Mutations in a nanobody designed against response regulator PleD

Target, the bacterial response regulator PleD: MSGRKILIIDDEEKFCRAIKKALELKTDFQVLTATEGLEGVRLAKTQKPDVVLLDVMMPGMFGTDVAEKLSDDPATSSIPIIFVTAIIKQEEVEAKNYIAGGHSFIAKPVIIDDVIKKINEVL

Starting nanobody and first reference, numbered sequentially along the chain: QVQLVESGGGLVQAGGSLRLSCAASGSIFNFLLMGWYRQAPGKQRELVAAIIVSDYIYYADSVKGRFTLSRDNAKNTVYLQMNSLKPEDTAVYYCNVYKRRQYWGQGTQVTVSS

In silico complex, binder last:
């Protein structure tokens, strides 16, 4: 099995389950989920995903704090991070080819084909 | 590289106001997050207010309605207007920008006396 490994870090458990199910139905991706920032950092270190989808606004530990922890550790510093957020609209992402802070974005609510496209773009 | 310089801290009576400024000396164009964290003695650092993905402004529940974050792009500066200050707001306030990594200011002390 040679599917890419995707880690989703997002405090919304139902969102994680829905995206995992949708990705696994449409692709050969292996999807891991974490609903807390430090759990996500631990999984990134141990499971070595090919891409991290990272929620920006999470209780306790914001996505920017998680991203810094991943970047500071050589074991995870090369893993591409795609931020996921409800605070920009998908048409703004598409129209502007939006990249903030040197990272790609996916707007919520997500369209699974856009998620797949963005993942393939950073691989 | 981004360098951040905070100013505007000080000692103020409860109910008073302060305005913090954070001037950036590097490009802050296309940041993911820019705003203010604070850390009281013996406590975890917490995000107080931030501009996220350009136009969205986040406030911690403890400061909503009392603090206002704004920016002046011409001066490359963000401001935190802090009104109705409480002793609980006593902390070192740090300016922060996330652009590929976090950049931090040196911090400015805010002390609110009762």
């Amino acid at each position: 099995m040679s599917g890419r490994k995707i880690l989703i870090i997002d405090d919304e458990e139902k969102f994680c389950r829905a995206i995992k199910k949708a990705l696994e139905l449409k692709t050969d991706f292996q999807v891991l989920t974490a609903t807390e920032g430090l759990e996500g950092v631990r999984l990134a270190k141990t499971q070595k995903p090919d891409v991290v989808l990272l929620d920006v606004m999470m209780p306790g530990m914001f996505g920017t704090d998680v991203a810094e922890k991943l970047s500071d550790d050589p074991a995870t510093s090369s893993i591409p991070i795609i931020f996921v957020t409800a605070i920009i609209k998908q048409e703004e992402v598409e129209a502007k080819n939006y990249i903030a802070g040197g990272h790609s974005f996916i707007a919520k609510p997500v369209i699974i084909d856009d998620v797949i496209k963005k993942i393939n773009e950073v691989l | 590289q981004v360098q951040l310089v905070e100013s505007g801290g000080g000692l103020v009576q409860a109910g008073g106001s302060l305005r913090l400024s954070c001037a950036a000396s590097g490009s802050i164009f296309n940041f993911l997050l820019m705003g203010w964290y604070r850390q009281a003695p013996g406590k975890q650092r917490e995000l107080v207010a931030a501009i996220i993905v350009s136009d969205y402004i986040y406030y911690a529940d403890s400061v909503k309605g009392r603090f206002t974050l704004s920016r002046d792009n011409a001066k490359n500066t963000v401001y935190l207007q802090m009104n109705s200050l409480k002793p609980e707001d006593t902390a070192v306030y740090y300016c922060n920008v996330y652009k590929r990594r976090q950049y931090w200011g040196q911090g400015t002390q805010v002390t609110v006396s009762s």

Every structure and outcome here reflects a computational prediction of the interface rather than an experiment.

Design 1. The nanobody receives phenylalanine in place of both Leu32 and Leu33, and alanine in place of Ser54. The combination is predicted to weaken binding greatly. In the reference, Leu32 lies against target Thr64, Phe83 and Phe105, Leu33 meets target Thr64, and Ser54 only grazes target Tyr98. The mutant cannot be placed reliably on PleD, and no single mutation can be blamed.

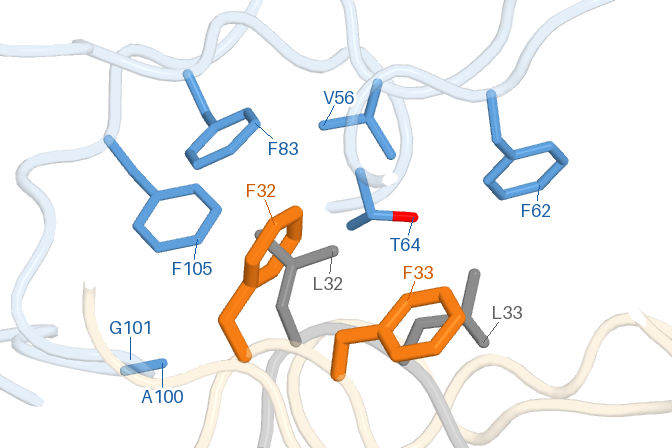
Phenylalanine in place of Leu32 and Leu33 (old side chains gray, new ones orange), with target Thr64, Phe83 and Phe105 in blue. Throughout, dashed lines are the polar contacts of just the one model drawn; the discussion ignores those that don't recur across predictions.

Design 2. Phenylalanine in place of Tyr58, asparagine in place of Tyr98 and lysine in place of Arg101 are together predicted to weaken binding. The original Tyr58 rests on target Phe62, and Arg101 forms a salt bridge with target Glu68. Nanobody Tyr98 contacts target Thr64 and Ala67 and hydrogen-bonds to target His103. The new pose is too uncertain to show which interactions survive.

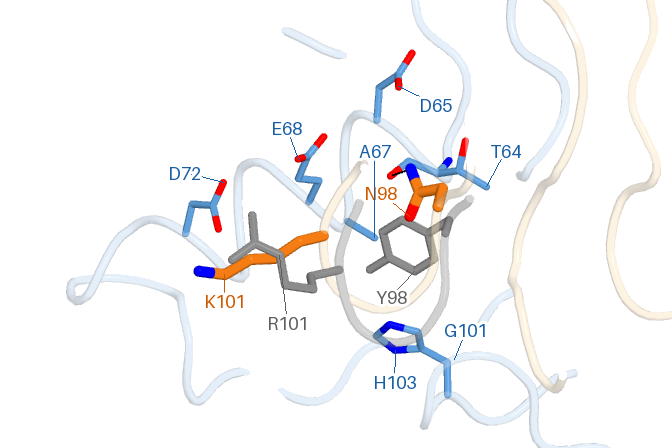
Asparagine in place of Tyr98 and lysine in place of Arg101, near target Thr64, Glu68 and His103.

Design 3. Valine in place of Tyr58, in CDR2, is predicted to weaken binding. Valine still touches target Phe62 and adds target Met57, while CDR1 gains contacts around target Ile99. However, CDR3 loses hydrogen bonds to target Gly101 and His103, suggesting that the nanobody settles less favorably without the large ring.

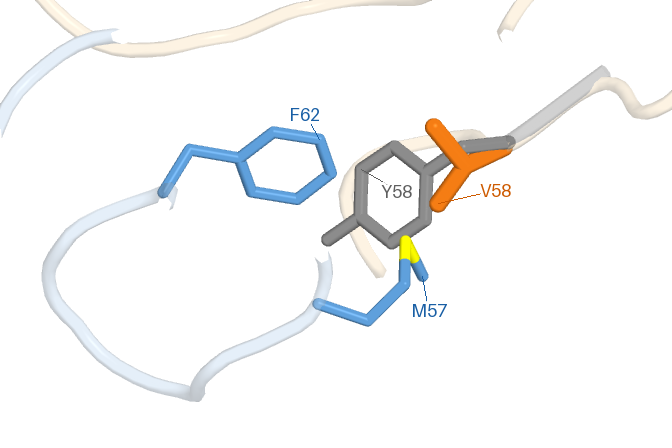
Valine in place of Tyr58, beside target Met57 and Phe62.

Design 4. With arginine in place of Tyr58, binding is predicted to weaken sharply. No dependable pose emerges. The tyrosine lay against target Phe62, a nonpolar surface that probably offers little compensation for burying a charge.

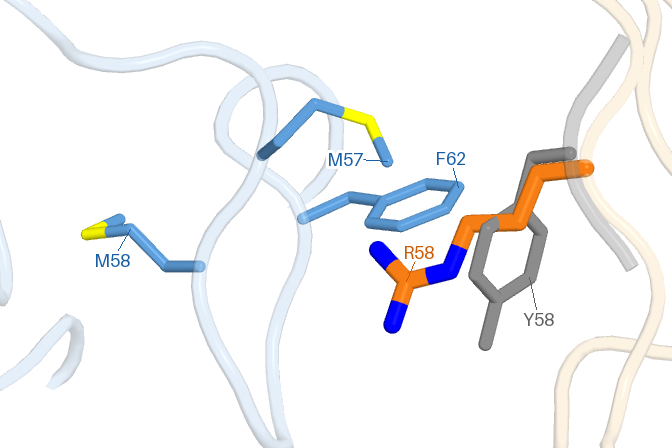
Arginine in place of Tyr58, with target Met57, Met58 and Phe62.

Design 5. This design has arginine in place of Ile52, phenylalanine in place of Tyr58 and leucine in place of Tyr98. It is predicted to weaken binding greatly. In the reference, Ile52 of CDR2 sits among target Met57, Phe62 and Ile87. Arginine seems ill suited to that hydrophobic patch, but its effect is not isolated and the new contacts are uncertain.

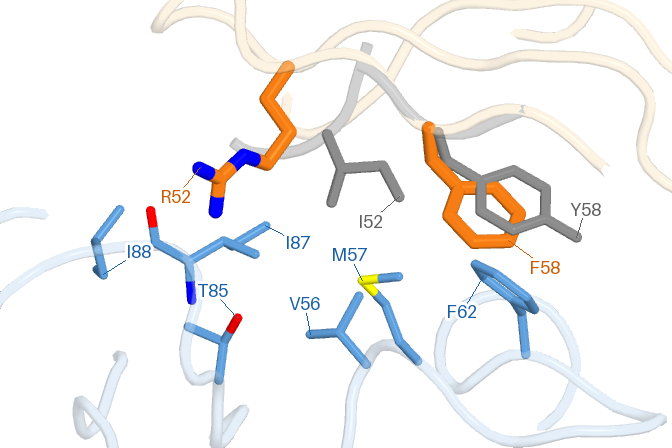
Arginine in place of Ile52 and phenylalanine in place of Tyr58, laid onto the reference pose near target Met57, Phe62 and Ile87.

Design 6. Glycine in place of Leu32, in CDR1, is predicted to weaken binding severely. It removes the side chain that meets target Thr64, Phe83 and Phe105, and the complex is no longer well defined. Lost hydrophobic packing is the likely cause, perhaps compounded by a more flexible loop.

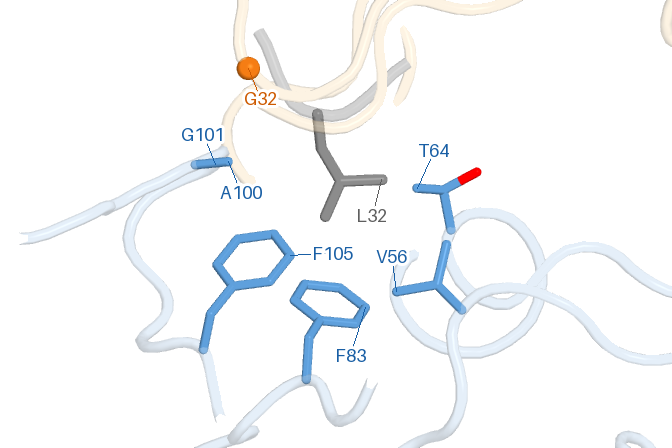
Glycine in place of Leu32, facing target Thr64, Phe83 and Phe105.

Design 7. Valine in place of nanobody Tyr98, in CDR3, is predicted to weaken binding greatly. The tyrosine spans target Thr64, Ala67 and His103. A short, branched side chain probably cannot cover that surface, although there is no reliable mutant pose to confirm this.

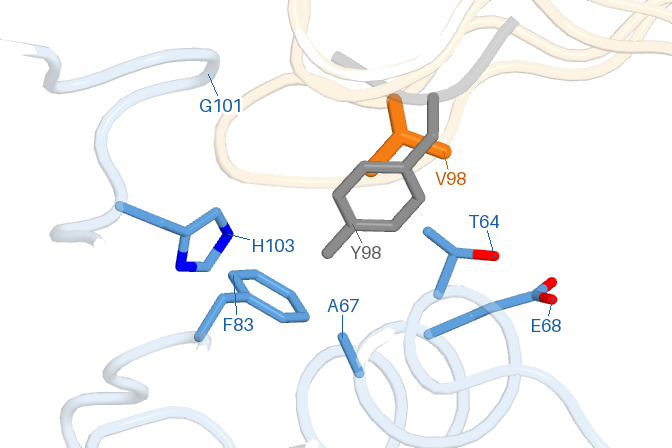
Valine in place of Tyr98, near target Thr64, Ala67 and His103.

Design 8. Proline in place of Arg100, in CDR3, leaves predicted binding essentially unchanged and is not retained. Arginine touches target Gly102 and makes a backbone hydrogen bond with target Gly101. Proline, which has no amide hydrogen, simply rests against that same Gly101. Neither the bond nor the arginine side chain appears essential.

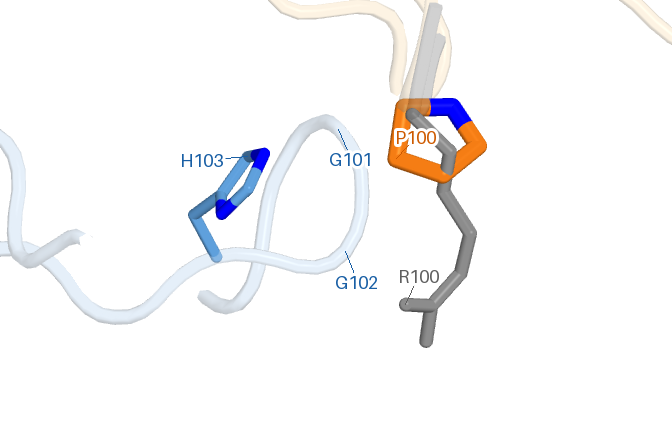
Proline in place of Arg100, alongside target Gly101, Gly102 and His103.

Design 9. Lysine in place of Asn30, tyrosine in place of Leu33 and arginine in place of Tyr98 are jointly predicted to weaken binding sharply. In the reference, Asn30 makes a backbone hydrogen bond with target Gly101, and the other two residues both contact target Thr64. The mutant's position is unresolved, as is each mutation's share of the loss.

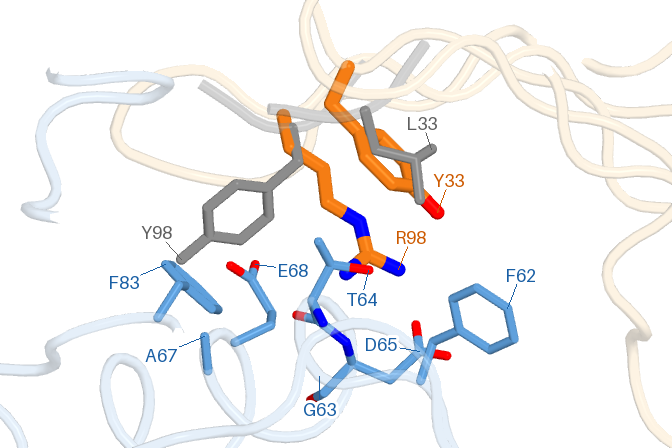
Arginine in place of Tyr98 and tyrosine in place of Leu33, laid onto the reference pose near target Phe62, Thr64 and Glu68.

Design 10. On its own, arginine in place of nanobody Tyr98 is predicted to weaken binding greatly. This mutation is thus enough to leave the complex poorly defined. Despite nearby acidic residues, the surface at target Thr64 and Ala67 seems to suit an aromatic ring better than a flexible, charged chain.

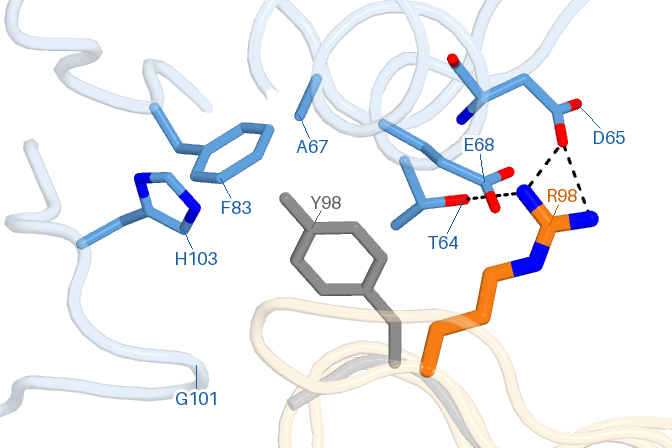
Arginine in place of Tyr98, with target Thr64, Asp65, Ala67, Glu68 and His103.

Design 11. Glutamate in place of Arg100 is predicted to strengthen binding, and this design becomes the reference. Glutamate only brushes target Gly101 and His103, without the former backbone bond. Elsewhere, nanobody Leu32 gains contact with target Val56, nanobody Tyr37 packs against target Asp65, and nanobody Asp55 hydrogen-bonds to target Tyr98. Nanobody Val53 leaves target Phe105, and nanobody Tyr98 loses its bond to target His103. The glutamate's own contacts do not explain the gain, which may be indirect.

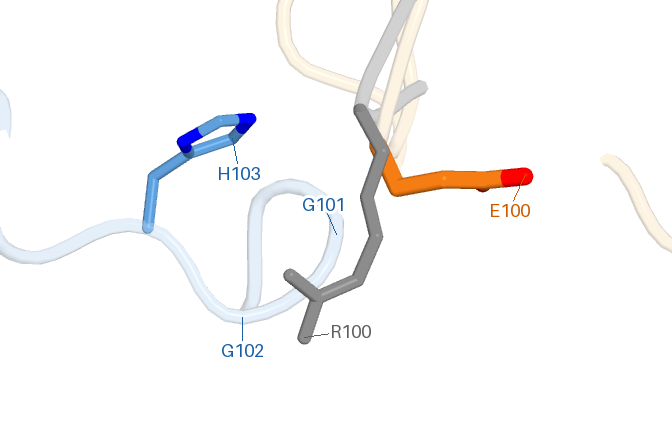
Glutamate in place of Arg100, alongside target Gly101, Gly102 and His103.

Design 12. With aspartate in place of Asn30, isoleucine in place of Tyr56 and methionine in place of Tyr58, binding is predicted to weaken severely. The reference Asn30 contacts target Ile99 and Gly101, while the two tyrosines together cover target Met57, Phe62 and Ile87. Losing both rings may be costly, but the pose is uncertain and the added charge could also contribute.

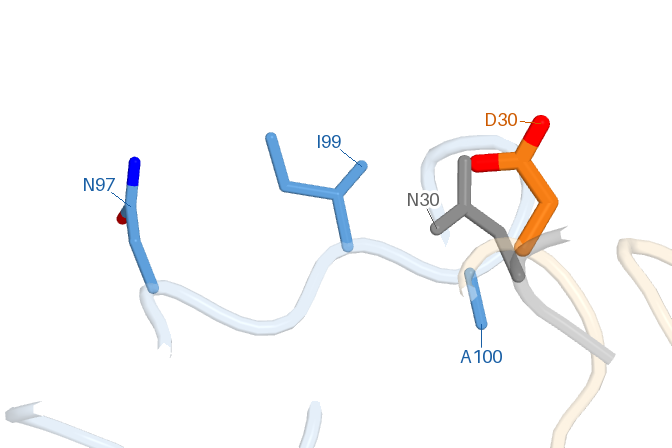
Aspartate in place of Asn30, near target Asn97, Ile99 and Ala100.

Design 13. Aspartate in place of Tyr58 is predicted to weaken binding greatly. The ring that covered target Met57 and Phe62 is gone, and no credible pose remains. Since arginine fared similarly, this patch appears to disfavor charge of either sign.

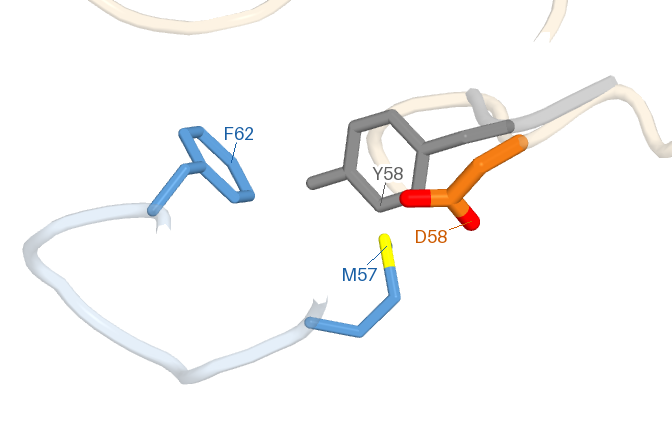
Aspartate in place of Tyr58, beside target Met57 and Phe62.

Design 14. Arginine in place of Gln102, in CDR3, is predicted to strengthen binding and joins Glu100 in the new reference. Glutamine hydrogen-bonded to target Asp65 and touched target Glu68. Arginine forms salt bridges with both and also reaches target Thr64, so charge complementarity is a plausible explanation. Among other shifts, nanobody Trp104 gains a hydrogen bond to target Glu68, while nanobody Asp55 loses its bond to target Tyr98.

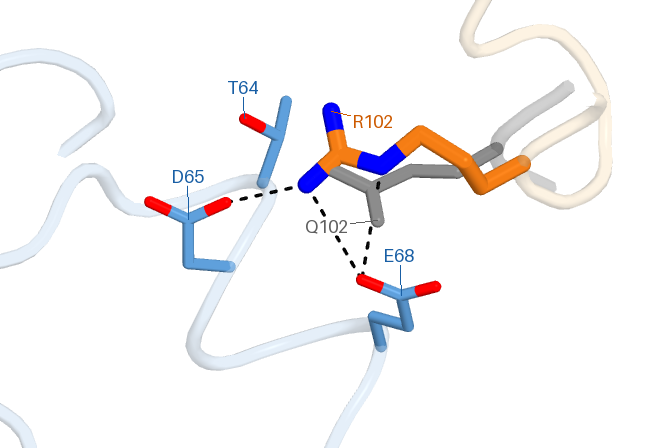
Arginine in place of Gln102, with target Thr64, Asp65 and Glu68.

Design 15. Threonine in place of Ser54, in CDR2, makes no appreciable difference to predicted binding, so the reference stands. Serine has only marginal contact with target Lys96, as threonine does with target Glu92. The extra methyl group presumably matters little at this edge of the interface.

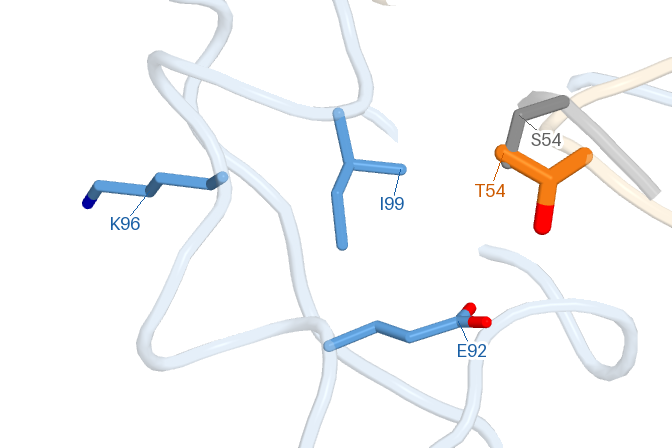
Threonine in place of Ser54, near target Glu92, Lys96 and Ile99.

Design 16. Glutamine in place of Leu32 is predicted to weaken binding sharply. Leucine nestles among target Thr64, Phe83, His103 and Phe105, whereas the mutant has no trustworthy placement. A polar amide probably pays too much to shed water in this largely hydrophobic pocket.

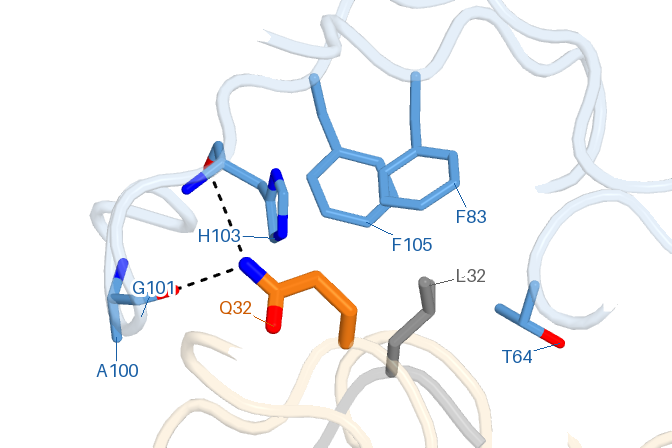
Glutamine in place of Leu32, facing target Thr64, Phe83, His103 and Phe105.

Design 17. Phenylalanine in place of Leu32 is combined with leucine in place of both Val53 and Lys99. The set is predicted to strengthen binding, and all three mutations enter the reference. Phe32 keeps the leucine's four partners and adds target Val56. Leu53 adds target Ile87, retains target Ile88 and Phe105, and keeps the backbone hydrogen bond to target Lys96 while no longer packing against it. Leu99 preserves the backbone bond to target His103, though nanobody Tyr98 loses contact with target Ala67. Fuller hydrophobic packing may explain the gain, but no mutation can be credited alone. Phe32 also appeared in design 1, so that loss may reflect its companions or the earlier background.

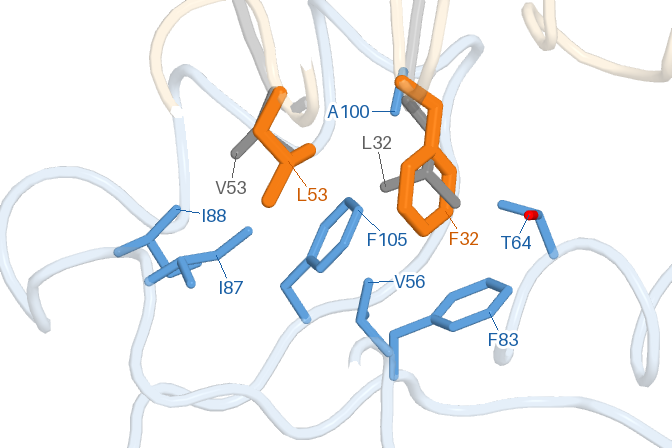
Phenylalanine in place of Leu32 and leucine in place of Val53, among target Val56, Phe83, Ile87, Ile88 and Phe105.

Design 18. Leucine in place of Tyr58 is predicted to weaken binding. It still contacts target Met57 and Phe62, but nanobody Ile52 loses contact with the latter. As with valine, an aliphatic side chain seems to preserve a defined pose without fully replacing the ring.

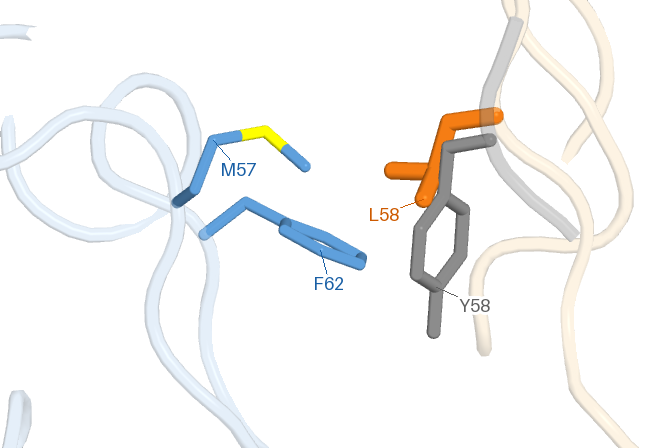
Leucine in place of Tyr58, beside target Met57 and Phe62.

Design 17 is the best overall and is predicted to bind far more strongly than the starting nanobody, with a confidently modelled interface. It carries Phe32, Leu53, Leu99, Glu100 and Arg102.

Final sequence: QVQLVESGGGLVQAGGSLRLSCAASGSIFNFFLMGWYRQAPGKQRELVAAIILSDYIYYADSVKGRFTLSRDNAKNTVYLQMNSLKPEDTAVYYCNVYLERRYWGQGTQVTVSS

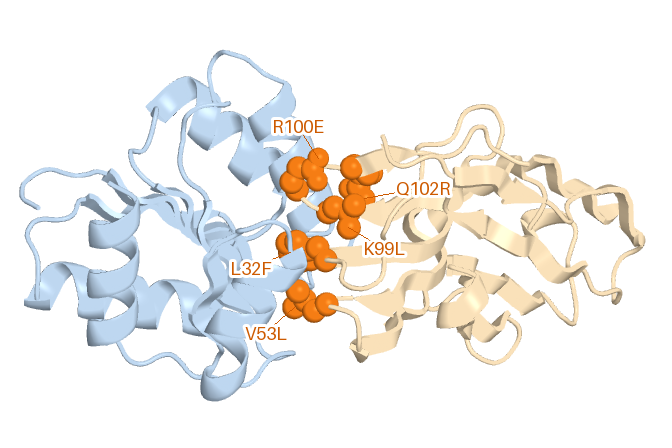
The final complex, with PleD in pale blue, the nanobody in pale orange and side chains that differ from the start as orange spheres.

The predictions favor a binder that covers PleD's hydrophobic surface and complements the acidic helix beside it. Nanobody position 32 calls for a large nonpolar side chain, leucine or phenylalanine, against target Phe83 and Phe105. Nanobody Leu47, Ile52, Leu53, Tyr56 and Tyr58 cover target Met57, Phe62, Ile87 and Ile88. Tyrosine is preferred over every single replacement tried at nanobody position 58, and likewise at 98, which faces target Thr64 and His103.

For the polar contacts, the predictions favor arginine at nanobody position 102, paired with target Asp65 and Glu68, alongside the hydrogen bond from framework Tyr37 to that aspartate. Nanobody positions 54 and 100 appear more tolerant, with glutamate preferred at 100. The changes to avoid in the binder are glycine or a polar amide at 32, charge or a smaller aliphatic side chain at 58, and a short or positively charged side chain at 98.